Swaps in a minibinder against the VASt domain of C19A8.02

This site posed a problem of mixed chemistry: a binder had to cover exposed aliphatic and aromatic side chains while accommodating the charged groups beside them. The target was the VASt domain of the uncharacterized PH domain-containing protein C19A8.02 from Schizosaccharomyces pombe. All structures were modelled, so every effect on binding should be read as a prediction rather than a measurement.

Target sequence: LDDIVFDRVYNVSTKALFHIVFGDRSTVLSGAYNLHGVDDVEFLPWGKDPKTNLSRRYINYKVYNYDQEGQCQSYHYEDCQIMDVRNDYHLYIMTWLHHSWTLPYRDYFKIVTKTSISHLRREKSRLLISVGLEWIVKPFAISKVIEAECRKLAIKYIKTEVNFLEKATR

Starting 89-residue minibinder: MSKEEKKEKIQKKYLKKLRKVIKGLPKEQRDRLEKIMKNMKNLENDKEFDLAILALRIFFNIDLSDDKKELKKKIIKVFKEAWKDLKKV

Each mutant was made from, and compared with, the best design so far, called the reference. Swaps and positions always refer to the binder.

1. The first mutant combined K to N at position 38, L to F at 54 and K to I at 72. Only L54 had held steady contacts, with target L103, Y105 and F109. The combination was predicted to be harmful and was dropped. F54 exchanged target L103 for T102, and binder N61 lost its hydrogen bond to target Y157, suggesting that helix 3 sat differently.

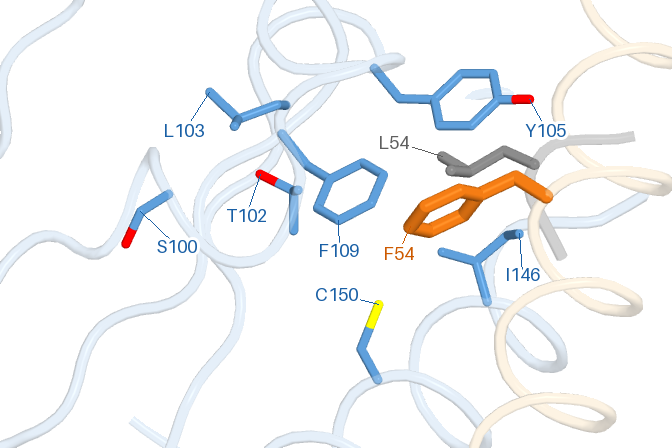
L to F at position 54 near target T102, L103, Y105 and F109, with the old side chain gray, the new one orange and the target blue. Only one of the repeated predictions is pictured each time, with dashes for its possible hydrogen bonds; only those that persist from model to model count as bonds in the text.

2. L to F at position 54 was paired with N to E at 61, where asparagine had hydrogen-bonded to target K156 and Y157. The pair was predicted to be neutral, and the reference stood. F54 reached target T102 and I146, perhaps offsetting the lost bond to Y157.

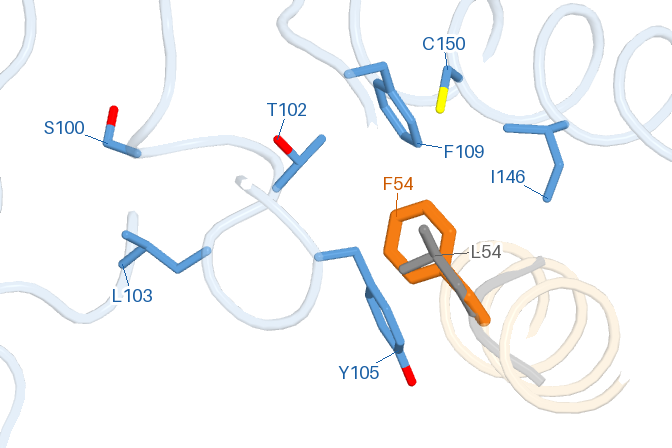
L to F at position 54 among target T102, Y105, F109 and I146.

3. The swaps were D to E at position 50, A to S at 55 and E to K at 81. D50 had rested on target Y105, A55 had grazed target V145, I146 and E149, and E81 had no lasting partner. A large predicted loss ruled the mutant out. It could not be placed reliably, so any penalty for a hydroxyl beside nonpolar residues remained conjecture.

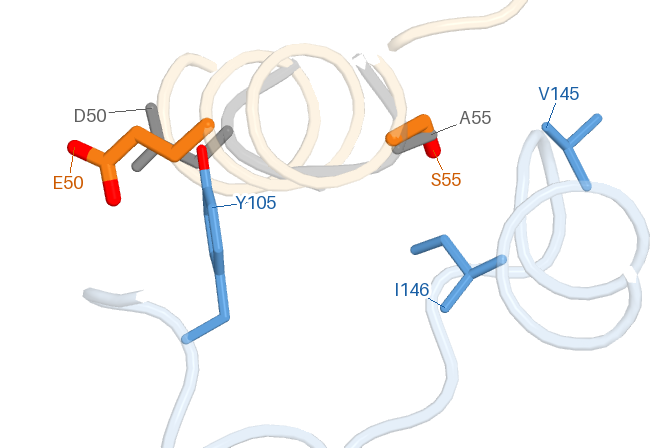
D to E at position 50 and A to S at 55, with target Y105, V145 and I146.

4. N to W at position 39 accompanied F to N at 59. N39 had lain against target I142, while F59 only brushed target E149. These swaps were predicted to be strongly deleterious and were discarded. No trustworthy arrangement emerged; tryptophan may have crowded the interface, or losing phenylalanine may have loosened the binder's fold.

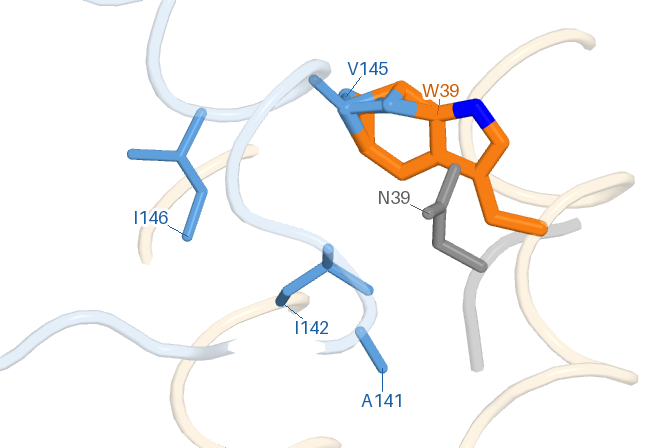
N to W at position 39 beside target A141, I142 and V145.

5. D to E at position 46, which lacked a steady contact, came with N to L at 61, the hydrogen-bonding partner of target K156 and Y157. Predicted to be harmless but no better, the mutant was not kept. L61 gave up Y157 and settled against target T102 and L153, plausibly an even trade of polar for nonpolar contact.

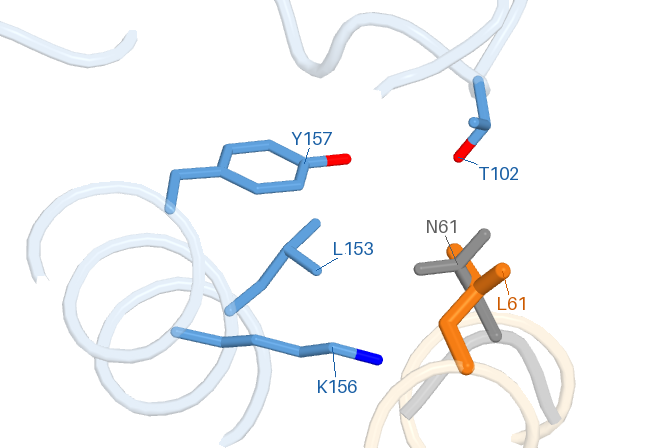
N to L at position 61 with target T102, L153, K156 and Y157.

6. N to K at position 39 and I to F at 62 replaced residues touching target I142 and target K152 and L153, respectively. The result was a large predicted loss, leaving the reference unchanged. The binder's placement was uncertain, though a charge beside isoleucine or an oversized ring could have been responsible.

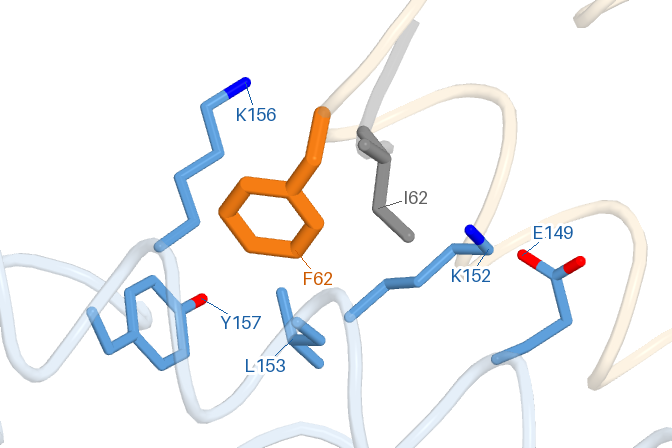
I to F at position 62 near target K152, L153 and K156.

7. This mutant joined N to T at position 39, L to F at 54 and N to K at 61, whose former target partners included I142, L103 and Y157, respectively. It brought a predicted gain and became the reference. On the target, T39 retained I142, F54 met T102, Y105 and F109, and K61 kept only the backbone hydrogen bond to K156. These contacts did not explain the gain, and F54 had already appeared without benefit.

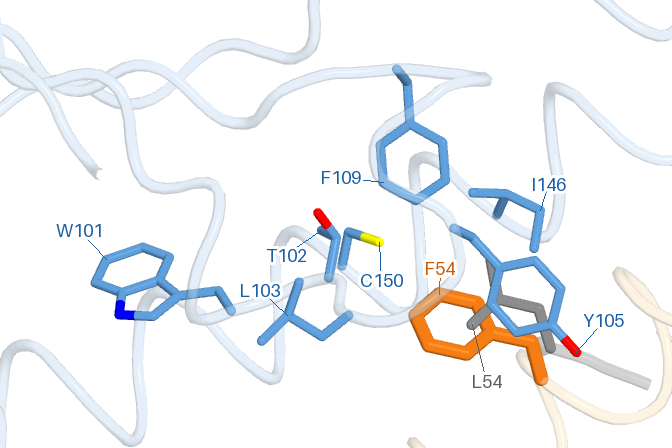
L to F at position 54 beside target W101, T102, Y105 and F109.

8. Next came R to N at position 57, I to T at 62 and D to E at 85. In the reference, only I62 had engaged the target, at K152, L153 and K156. The set was predicted to be beneficial and was carried forward. T62 stayed against target K152 and L153 but lost a backbone hydrogen bond to K156. Neither other residue found a steady partner in this model, leaving the cause unclear.

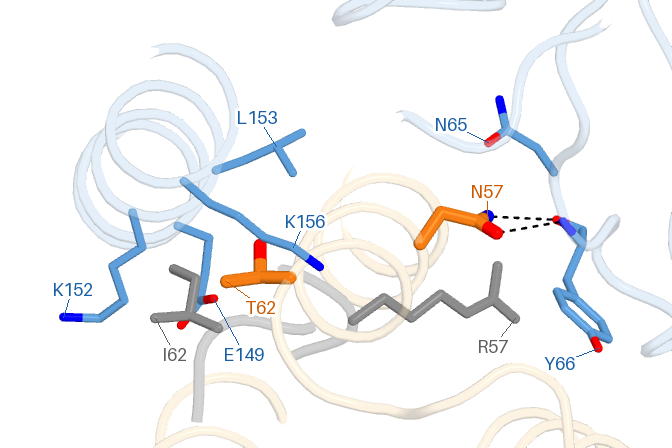
I to T at position 62 and R to N at 57, with target N65, Y66, K152 and L153.

9. R to Q at position 32 was combined with L to E at 51. R32 had formed a salt bridge with target E149, and L51 had nestled among target Y105, Y108, F140, I142 and I146. The pair was predicted to be very harmful and was rejected. No dependable complex was obtained. Removing an ion pair and forcing a carboxylate into a hydrophobic patch were both plausible causes.

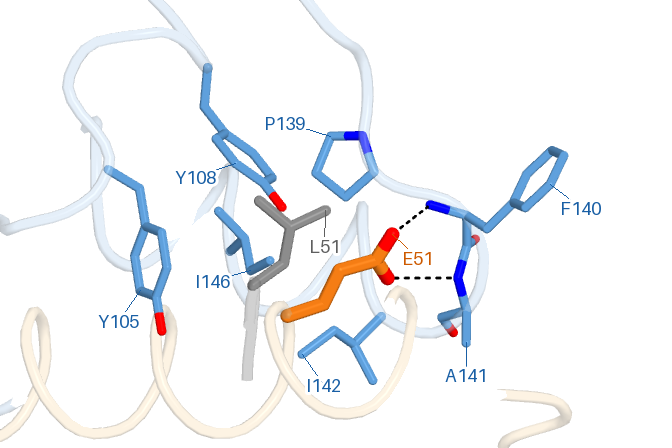
L to E at position 51 among target Y105, Y108, I142 and I146.

10. L to K at position 51 altered that same patch, while F to S at 54 replaced the ring lying on target T102, Y105 and F109. A predicted loss followed, and neither swap was retained. K51 touched only target Y108 and P139, and S54 hydrogen-bonded to target T102 but left F109. The new polar contacts probably could not repay the lost nonpolar burial.

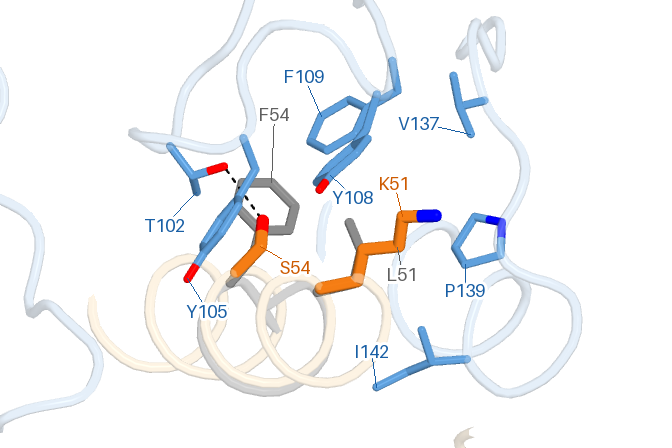
L to K at position 51 and F to S at 54, with target T102, Y105, Y108, F109 and P139.

11. K to I at position 72 and K to R at 80 changed two helix 4 lysines that had no persistent target contact. Together they were predicted to be helpful, giving a new reference. I72 lay against target Y66, while R80 formed a salt bridge with target E69 and a hydrogen bond to the backbone of target Q68. Recruiting helix 4 likely widened the interface, although I72 had made no such contact in mutant 1.

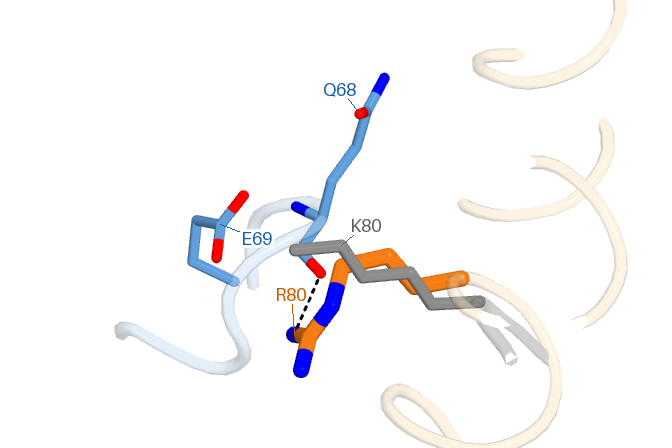
K to R at position 80 with target Q68 and E69.

12. N to R at position 57 and I to K at 72 restored two starting residues. By now N57 touched target N65 and Y66 and hydrogen-bonded to the latter's backbone, and I72 also leaned on Y66. The reversal was predicted to be deleterious and was set aside. Neither restored residue held a steady contact, suggesting that long, charged side chains suited this strand less well.

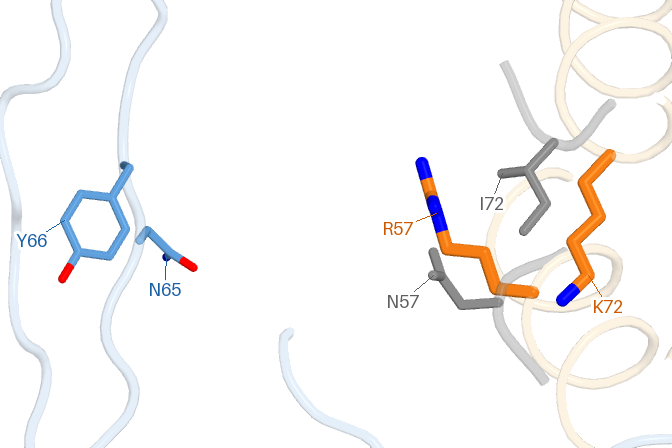
N to R at position 57 and I to K at 72 near target N65 and Y66.

13. The swaps were N to F at position 42, N to M at 45 and E to V at 48. The two loop asparagines had skimmed target A141 and Y108, respectively, and E48 had rested on target P139. The predicted loss was large, so the reference stayed. The binder shifted, and none of the new residues engaged the target steadily. Added hydrophobicity apparently achieved little without a matching surface.

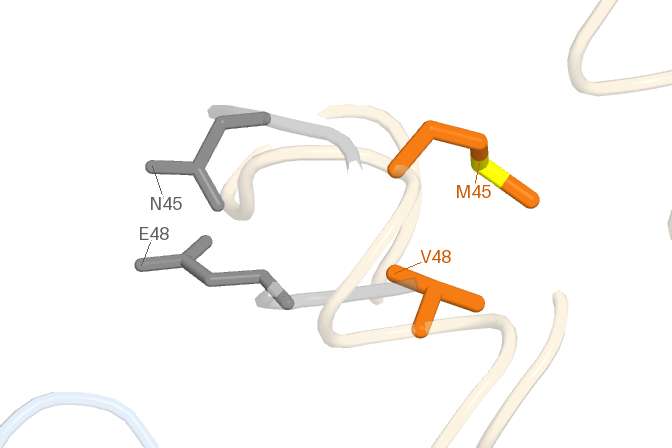
E to V at position 48 and N to M at 45, with the old binder overlaid on the new pose and no target residue near enough to draw.

14. T to P at position 39, N to R at 57 and K to L at 61 were made together. T39 had covered target A141, I142 and V145, N57 had adjoined target N65 and Y66, and K61 had hydrogen-bonded to target Y64, N65 and K156. Predicted to be severely harmful, the mutant was abandoned. R57 bonded to target Y66 and Y105, but L61 lost the bonds to target Y64 and N65. That loss may have mattered, as may strain from proline in helix 2.

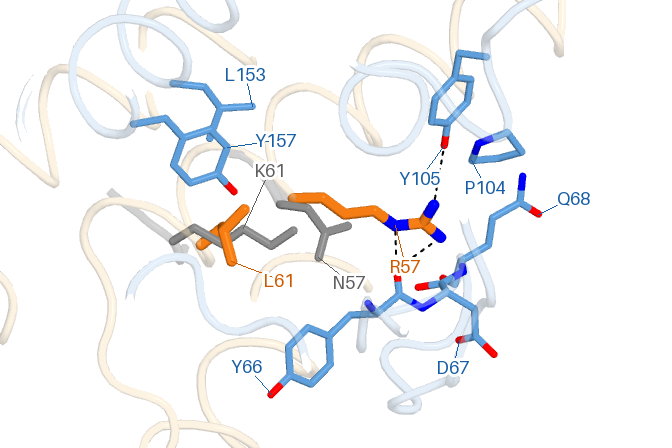
N to R at position 57 and K to L at 61, with target Y66, D67, Y105 and L153.

15. E to Y at position 48 was paired with K to L at 73. E48 had contacted target P139, and K73 had scarcely reached target G70. A slight predicted gain made this the reference. Y48 spanned target Y108 and P139, and L73 covered target Y66 and G70. Either swap may have buried a little more surface.

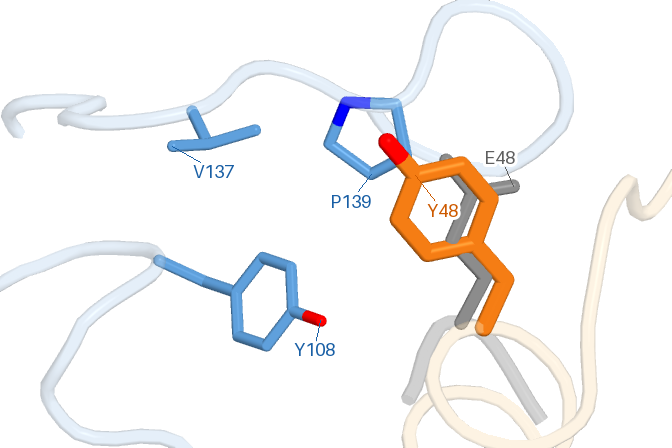
E to Y at position 48 beside target Y108, V137 and P139.

Mutant 15 was the best design overall, with a confidently modelled interface and a large predicted gain over the start. It carried T39, Y48, F54, N57, K61, T62, I72, L73, R80 and E85.

Final sequence: MSKEEKKEKIQKKYLKKLRKVIKGLPKEQRDRLEKIMKTMKNLENDKYFDLAIFALNIFFKTDLSDDKKELILKIIKVFREAWKELKKV

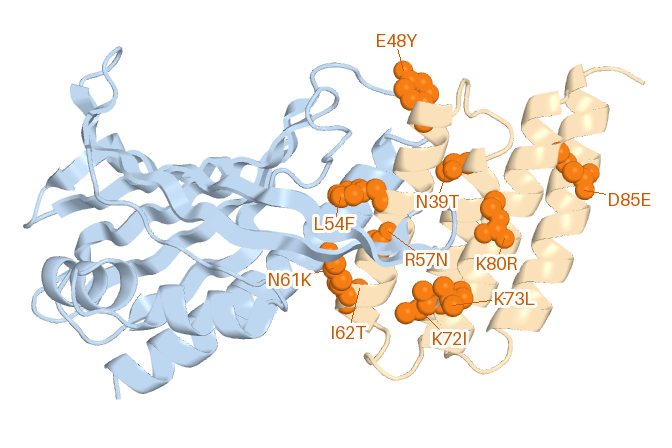
The final complex, with the target pale blue, the binder pale orange and side chains that differ from the start as orange spheres.

The predictions favored a nonpolar center on helix 3, with binder L51 against target Y105, Y108 and I142, binder F54 against target Y105 and F109, and binder I58 against target C150 and L153. Around it they favored compact side chains at positions 39 and 62, an aromatic ring at 48, and retention of the salt bridge from binder R32 to target E149. The target stretch from Y64 to G70 was best met by hydrogen-bonding residues at positions 57 and 61, aliphatic ones at 72 and 73, and arginine at 80. Combinations placing charge at 51, serine at 54, proline or a large residue at 39, or a ring at 62 were disfavored. Because every mutant carried several swaps, these preferences remained inferences about individual positions.